The target was a bacterial UBP-type domain-containing protein.

Target sequence: MPAPTATPQADRCQECGSTWNLRLCATCGHVGCCESQHGDARTHALASGHPVIYQMPAESGFIWCYAERRYVG

Starting minibinder sequence: DERRAIRELRRILRELRRLRKRVTNRKVRRIASRAIRVVKKLAAGDFSAKNSKQAYRYYEKASKHDSKEAKRLRRLLDRVQRIVAQ

Backbone model:
């Protein structure tokens, strides 16, 4: 898998503080929680127009696109 | 948190098993059986990219069938995707 294009801005969800099941925005490095928690990663994707996230840790994680609602890469 | 996600996955697994017992279409029943195997791994906490993608593959396969049974299977697998992908 390709290396992430953005450096994580935080080590936890920037909105709720969660440390589990985090998503990394491929565009800007926003770190947000998954939909089973507060959905902050999806909220960021919608607000920013950055639809692609990595499952953290990004080195071994999947790549997901909220706009297409599918795995990419 | 992780405990809530695992509880929901276990709930989905129970629903998948009940659904599989009622499914009469051979192809849909096979998809359900294979989905159960991967959801067991997810419910055990194995959230690897491989397992997550495999669950999505079965969601896609279920989506190719237009029966009531297949639609219910797809909805259960969509709930899995909300936990592991999104």
């Amino acid at each position: 898998m390709p290396a992430p294009t953005a450096t994580p801005q935080a080590d936890r969800c920037q909105e709720c503080g969660s440390t589990w099941n985090l998503r990394l925005c491929a565009t800007c490095g926003h770190v947000g929680c998954c939909e089973s928690q507060h959905g902050d990663a999806r909220t960021h994707a919608l607000a920013s127009g950055h639809p692609v996230i990595y499952q953290m840790p990004a080195e071994s994680g999947f790549i997901w696109c909220y706009a297409e609602r599918r795995y990419v890469g | 948190d992780e405990r809530r996600a695992i509880r929901e996955l276990r709930r989905i697994l129970r629903e998948l098993r009940r659904l599989r017992k009622r499914v009469t279409n051979r192809k849909v029943r096979r998809i359900a059986s294979r989905a159960i195997r991967v959801v067991k791994k997810l419910a055990a906490g194995d959230f690897s990219a491989k397992n997550s993608k495999q669950a999505y593959r079965y969601y896609e396969k279920a989506s190719k069938h237009d029966s009531k049974e297949a639609k219910r299977l797809r909805r259960l697998l969509d709930r899995v995707q909300r936990i592991v992908a999104q």

All structures and shifts in binding described here were computed predictions, and none was checked by experiment.

The first mutant changed D to G at position 1 of the binder, and its predicted affinity was higher than that of the starting design. D1 had only grazed the target's W20, and G1 grazed both W20 and Q37. Elsewhere, binder F47 came to rest against target N21, while binder I83 lost its backbone hydrogen bond to that residue. The benefit may have come from a small resettling of the interface. This mutant became the template, the best design so far and the basis for further changes.

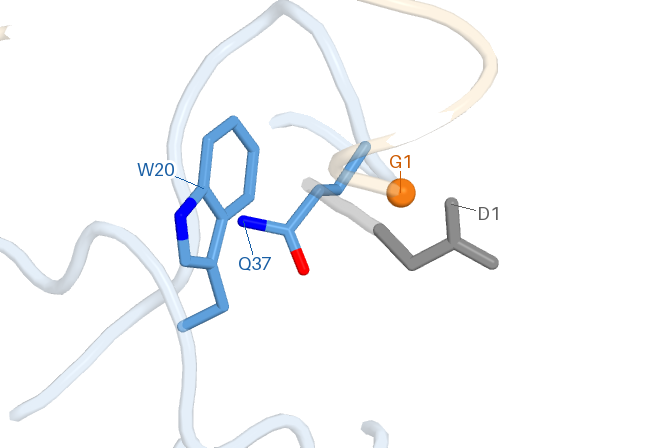
D to G at position 1, with the old residue in gray, the new one in orange and target W20 and Q37 in blue. The close-ups each come from a single predicted structure, whose polar contacts are dashed; only those that persist from model to model count as bonds in the text.

Changing Q to N at position 86 left predicted affinity about the same. The binder's terminal Q86 had lain against target E35, W64 and Y66, with backbone hydrogen bonds to E35 and Y66. The shorter N86 lost the packing on Y66 but kept the bond to it, and hydrogen-bonded to E35 and W64. These differences apparently balanced out, and the template kept Q86.

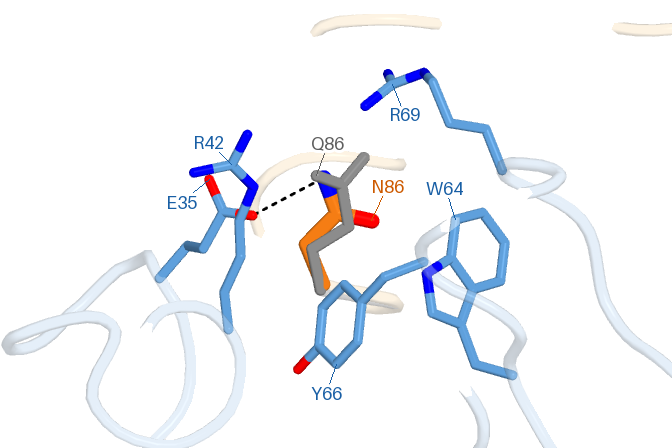
Q to N at position 86, among target E35, R42, W64, Y66 and R69.

With A to K at position 5 and A to S at position 49, predicted affinity was far lower. In the template, A5 sat against target W20, and A49 against target G61 and F62. The mutant could not be placed reliably on the target, so its contacts were unknown. A long, charged lysine or a polar serine might have disturbed a close nonpolar fit, but their effects could not be separated. Both were dropped.

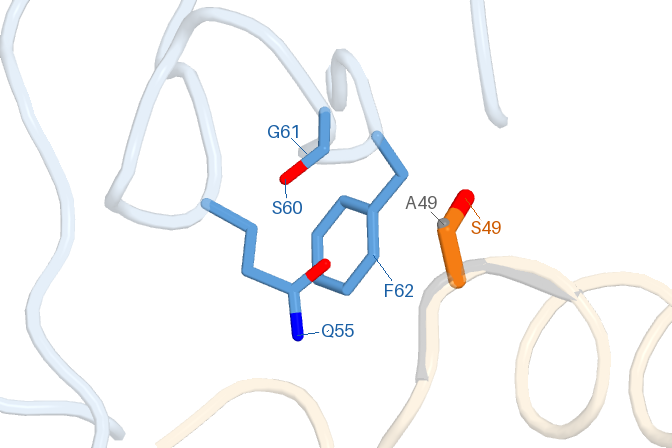
A to S at position 49, overlaid on the template's pose near target Q55, S60, G61 and F62.

Predicted affinity was higher after a change of R to Y at position 82, in the binder's fourth helix. R82 had held its positive charge near that of target R69, whereas Y82 lay against target E35 and hydrogen-bonded to it. Binder Q81 also gained contact with target W64, while binder F47 lost its contact with target N21. Replacing a likely repulsion with a neutral ring able to pack and hydrogen-bond plausibly explained the gain. Y82 entered the template.

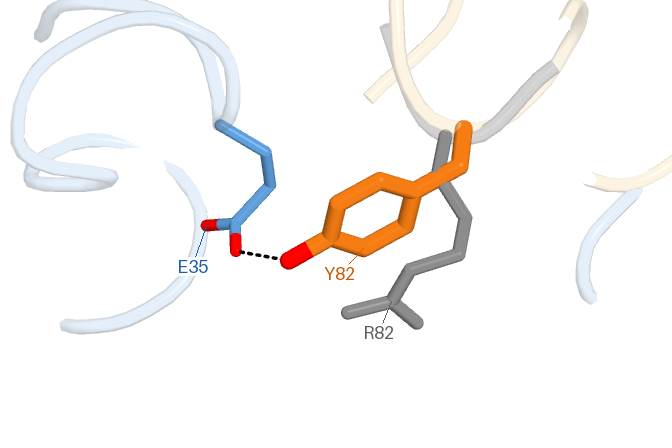
R to Y at position 82, beside target E35.

A mutant with F to L at position 47 had essentially unchanged predicted affinity. In this binder loop, either residue leaned on target W20 and made a backbone hydrogen bond to target Q55. A nonpolar side chain seemed sufficient, with or without an aromatic ring. The template stayed as it was.

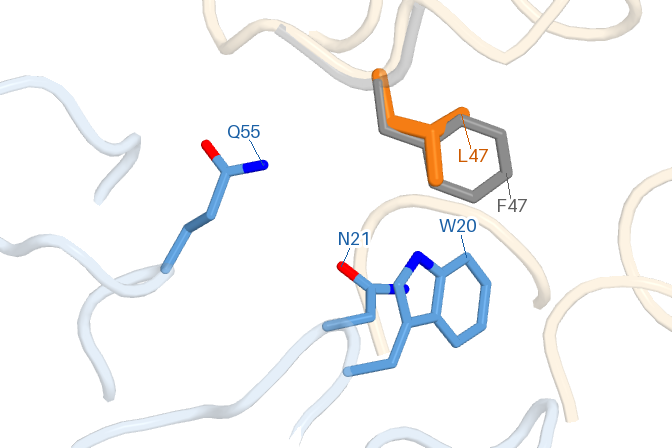
F to L at position 47, with target W20, N21 and Q55.

Combining G to Y at position 1 with R to M at position 4 gave lower predicted affinity. Where G1 had made only glancing contacts, Y1 packed against target W20, Q37 and H38 and hydrogen-bonded to H38. Binder R4 had brushed target S36, and M4 found no lasting partner. The contacts did not explain the decline, a reminder that a larger interface need not be a better one. Neither change was kept.

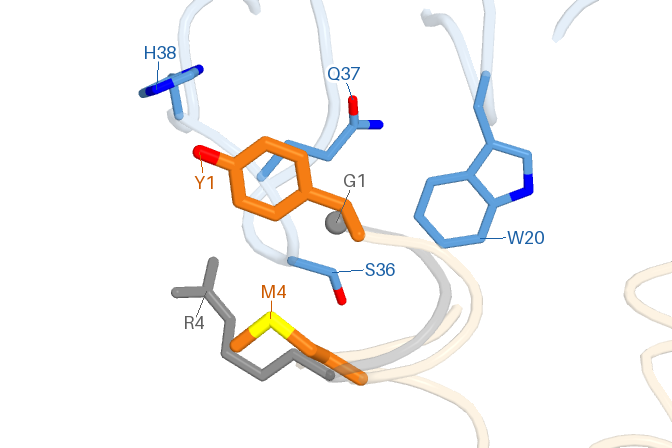
G to Y at position 1 and R to M at position 4, near target W20, S36, Q37 and H38.

The next mutant carried N to D at position 25, F to L at position 47, S to A at position 52 and Q to V at position 81, and its predicted affinity was higher. Position 25 had no stable target contact before or after, and L47 preserved the contacts of F47. A52 stayed against target F62 but lacked the backbone hydrogen bond that S52 had made to target Y71. V81, like Q81, rested on target W64. Nonpolar side chains at 52 and 81 may have suited these aromatic neighbors better, although no single change could be credited. All four joined the template.

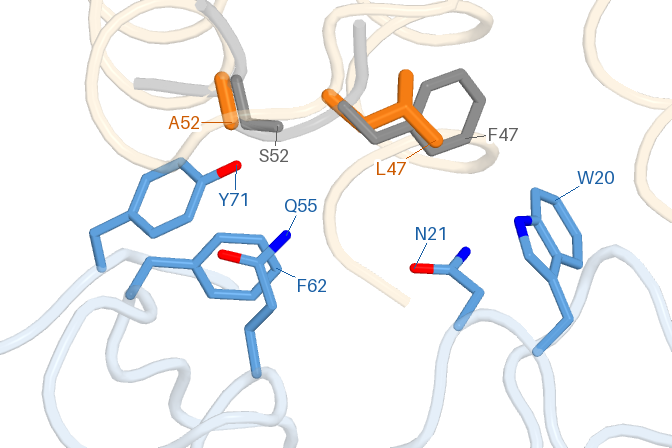
F to L at position 47 and S to A at position 52, with target W20, N21, Q55, F62 and Y71.

A single change of A to W at position 49 made predicted affinity far lower. The small A49, in the binder's third helix, had nestled against target G61 and F62, and no trustworthy pose emerged for the mutant. Most likely the site had no room for a tryptophan ring. The template retained A49.

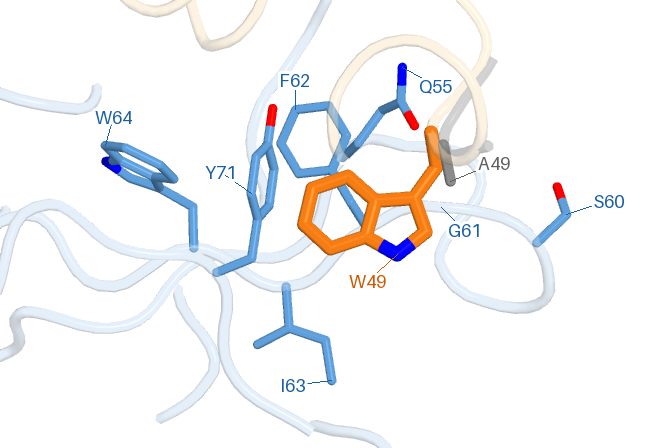
A to W at position 49, overlaid on the template's pose with target residues including G61, F62, W64 and Y71.

Predicted affinity hardly moved with K to R at position 21. Neither side chain, in the binder's first helix, engaged the target consistently, and the positive charge was conserved. The template was unchanged.

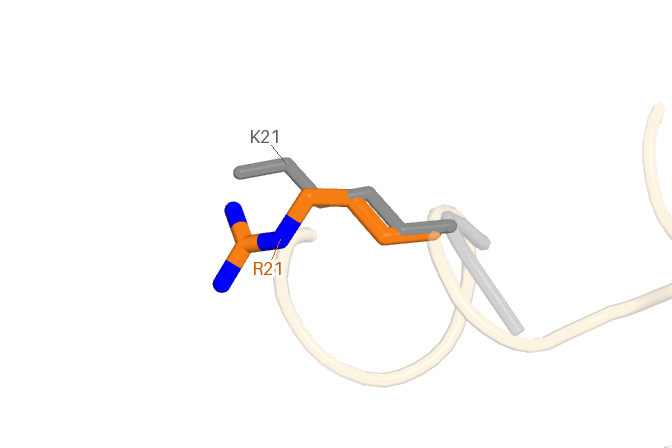
K to R at position 21, with no target residue near enough to draw.

Pairing I to Q at position 6 with K to R at position 21 produced higher predicted affinity. Since R21 alone had made no clear difference, the gain pointed to Q6, by itself or together with R21. Neither position held a steady target contact before or after, so the contacts offered no explanation. Both changes were carried forward.

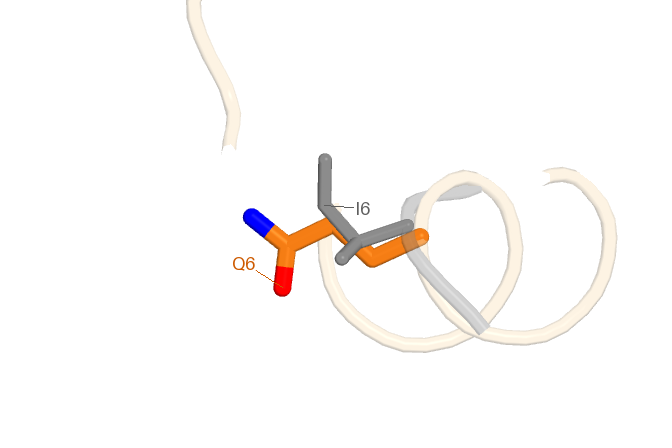
I to Q at position 6, with no target residue close enough to show.

For E to V at position 2, predicted affinity was much lower. Both E2 and V2 packed against target W20, so no lost contact accounted for the drop. Glutamate generally suits the start of a helix better than the branched valine, and its charge or reach may also have mattered. E2 stayed in the template.

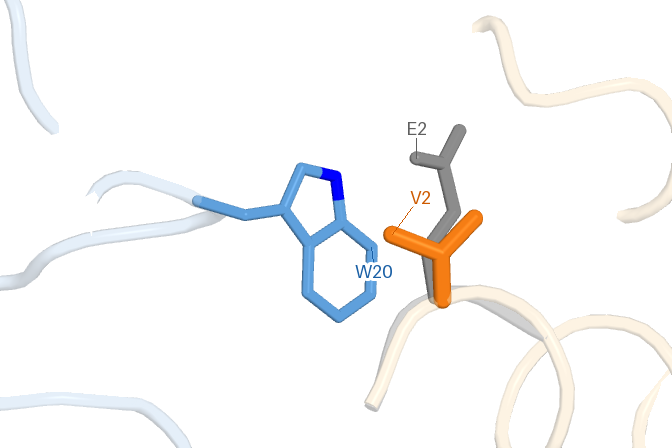
E to V at position 2, beside target W20.

Changing Y to N at position 82 and Q to W at position 86 resulted in far lower predicted affinity. N82 still touched target E35 and gained a backbone bond with target S36, but the tyrosine's hydrogen bond to E35 was gone. W86 remained against target E35 and W64, yet lost the backbone bond to E35 and all contact with target Y66, bonding instead to target R23.

The effects spread further. Binder D78 lost its salt bridge with target R69, and binder Y56 and V81 came away from target R70 and W64, respectively. New contacts from binder A5 to target W20, and from binder I83 to target N21 and S36, evidently did not compensate. The bulky tryptophan may have shifted the fourth helix, but neither change was tested alone. Both were discarded.

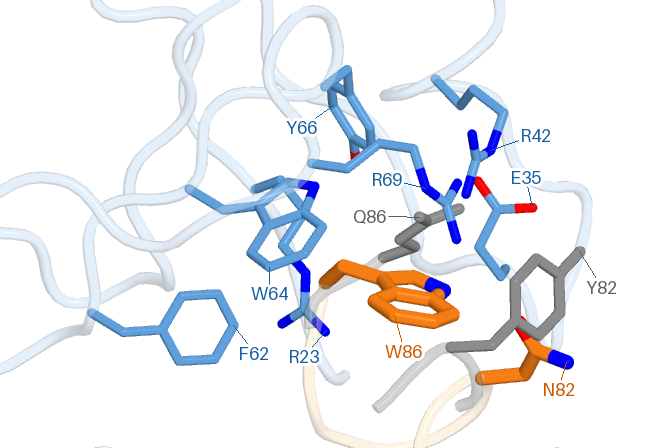
Y to N at position 82 and Q to W at position 86, with target residues including R23, E35, W64, Y66 and R69.

The mutant with I to Y at position 83 roughly matched the template in predicted affinity. I83 had made a backbone hydrogen bond to target S36, which Y83 only skimmed. That bond appeared dispensable, and the ring found no firm contact. I83 was retained.

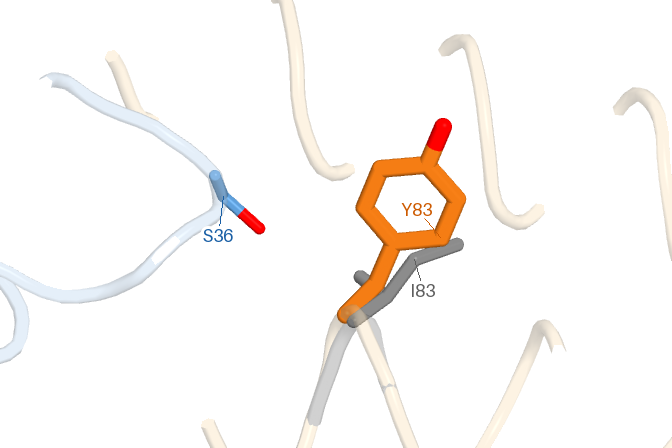
I to Y at position 83, next to target S36.

Together, E to I at position 2 and Q to F at position 86 gave much lower predicted affinity. E2 had rested on target W20, and Q86 on target E35, W64 and Y66, but the mutant had no dependable pose for comparison. The result echoed the earlier mutants with hydrophobic residues at these positions, without showing which change mattered more. Neither was adopted.

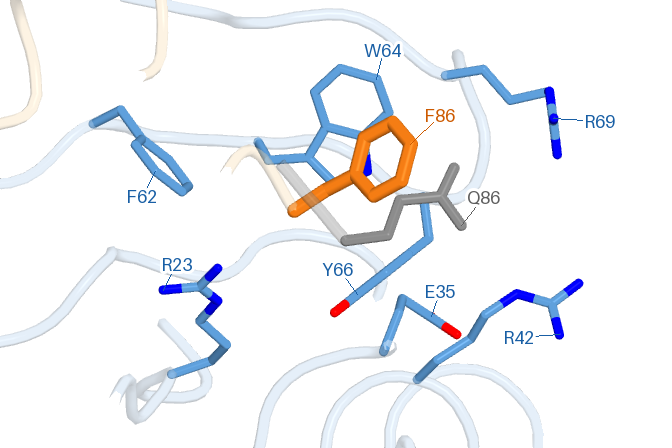
Q to F at position 86, with target residues including R23, E35, W64 and Y66.

A change of R to E at position 4 left predicted affinity about level. In this template, R4 hydrogen-bonded to the backbone of target S36, which E4 merely brushed. Losing the bond and reversing the charge seemed to cost little, and the template kept R4.

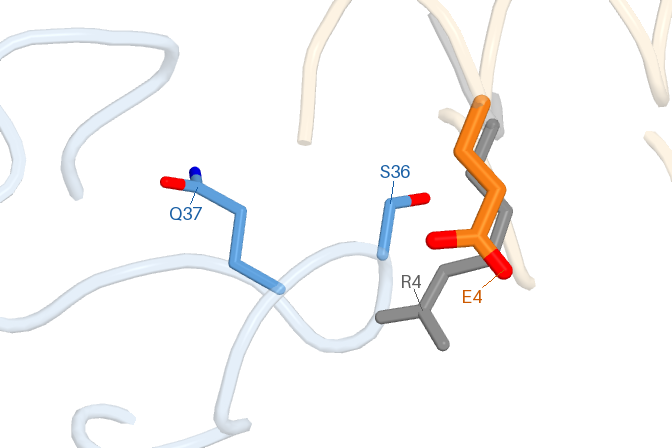
R to E at position 4, near target S36 and Q37.

With R to K at position 4, predicted affinity was again similar to the template's. K4 preserved the positive charge but traded the hydrogen bond to target S36 for a faint contact. Tolerance of either charge suggested a peripheral position, and R4 remained.

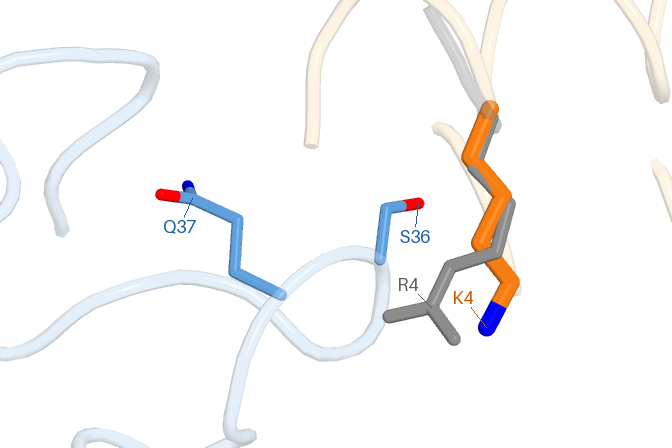
R to K at position 4, near target S36 and Q37.

A mutant combining G to Q at position 1, Y to I at position 59, D to M at position 78 and V to K at position 84 had far lower predicted affinity. In the template, G1 lightly touched target W20, S36 and Q37, and Y59 grazed target R69. D78 formed a salt bridge with R69, and V84 a backbone hydrogen bond with target R23. The mutant's placement was too uncertain to read contacts from. Methionine could not have kept the salt bridge, and lysine may have been repelled by R23, but no one change could be blamed. All four were dropped.

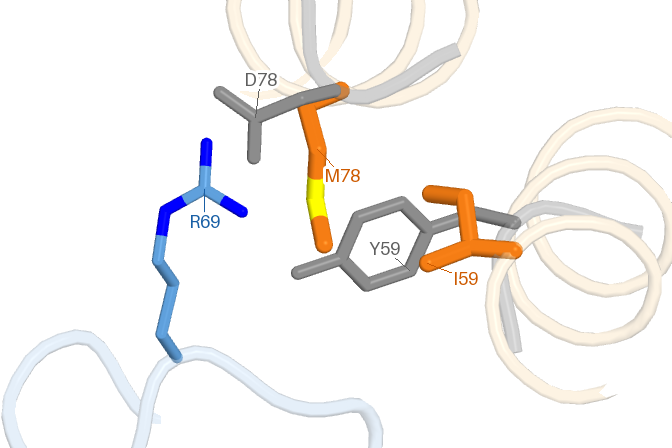
D to M at position 78 and Y to I at position 59, overlaid on the template's pose near target R69.

The best design overall was therefore the template established when Q6 and R21 joined G1, D25, L47, A52, V81 and Y82. Its predicted affinity was far higher than that of the starting design, and its interface was modelled with confidence.

Final minibinder sequence: GERRAQRELRRILRELRRLRRRVTDRKVRRIASRAIRVVKKLAAGDLSAKNAKQAYRYYEKASKHDSKEAKRLRRLLDRVVYIVAQ

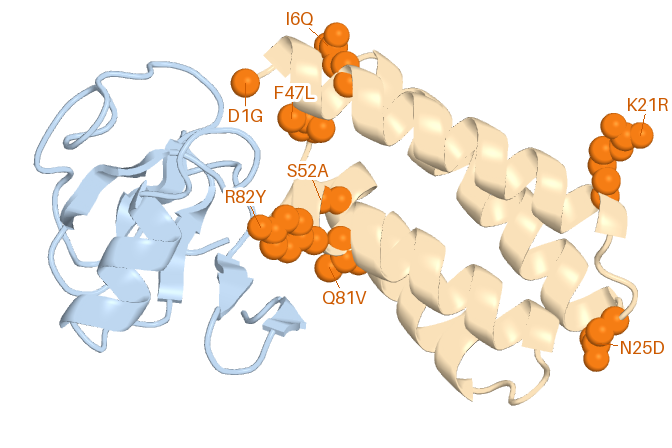
The final complex, with the target in pale blue, the binder in pale orange and side chains that differ from the start as orange spheres.

Against this target, the predictions favored a binder that covered the aromatic residues with closely fitting side chains. Target W20 was met by binder E2 and by leucine or phenylalanine at 47. Target F62 was met by small residues, A49 and A52, and by K53, which also reached target Y71. Binder Y56, V81 and A85 covered target W64, although positions 53, 56 and 85 were never varied.

Around this core, the predictions favored matched polar partners: tyrosine at 82 for target E35, an amide side chain at 86 beside target E35, W64 and Y66, and probably an acid at 78 for target R69. The binder's backbone at 84 and 85 held target R23, while positions 4 and 83 tolerated some variation. The predictions argued against bulk at 49, a branched hydrophobic residue at 2 and a positive charge at 82. Less certainly, since they were tried only alongside other changes, large aromatic residues at 1 and 86 were also disfavored.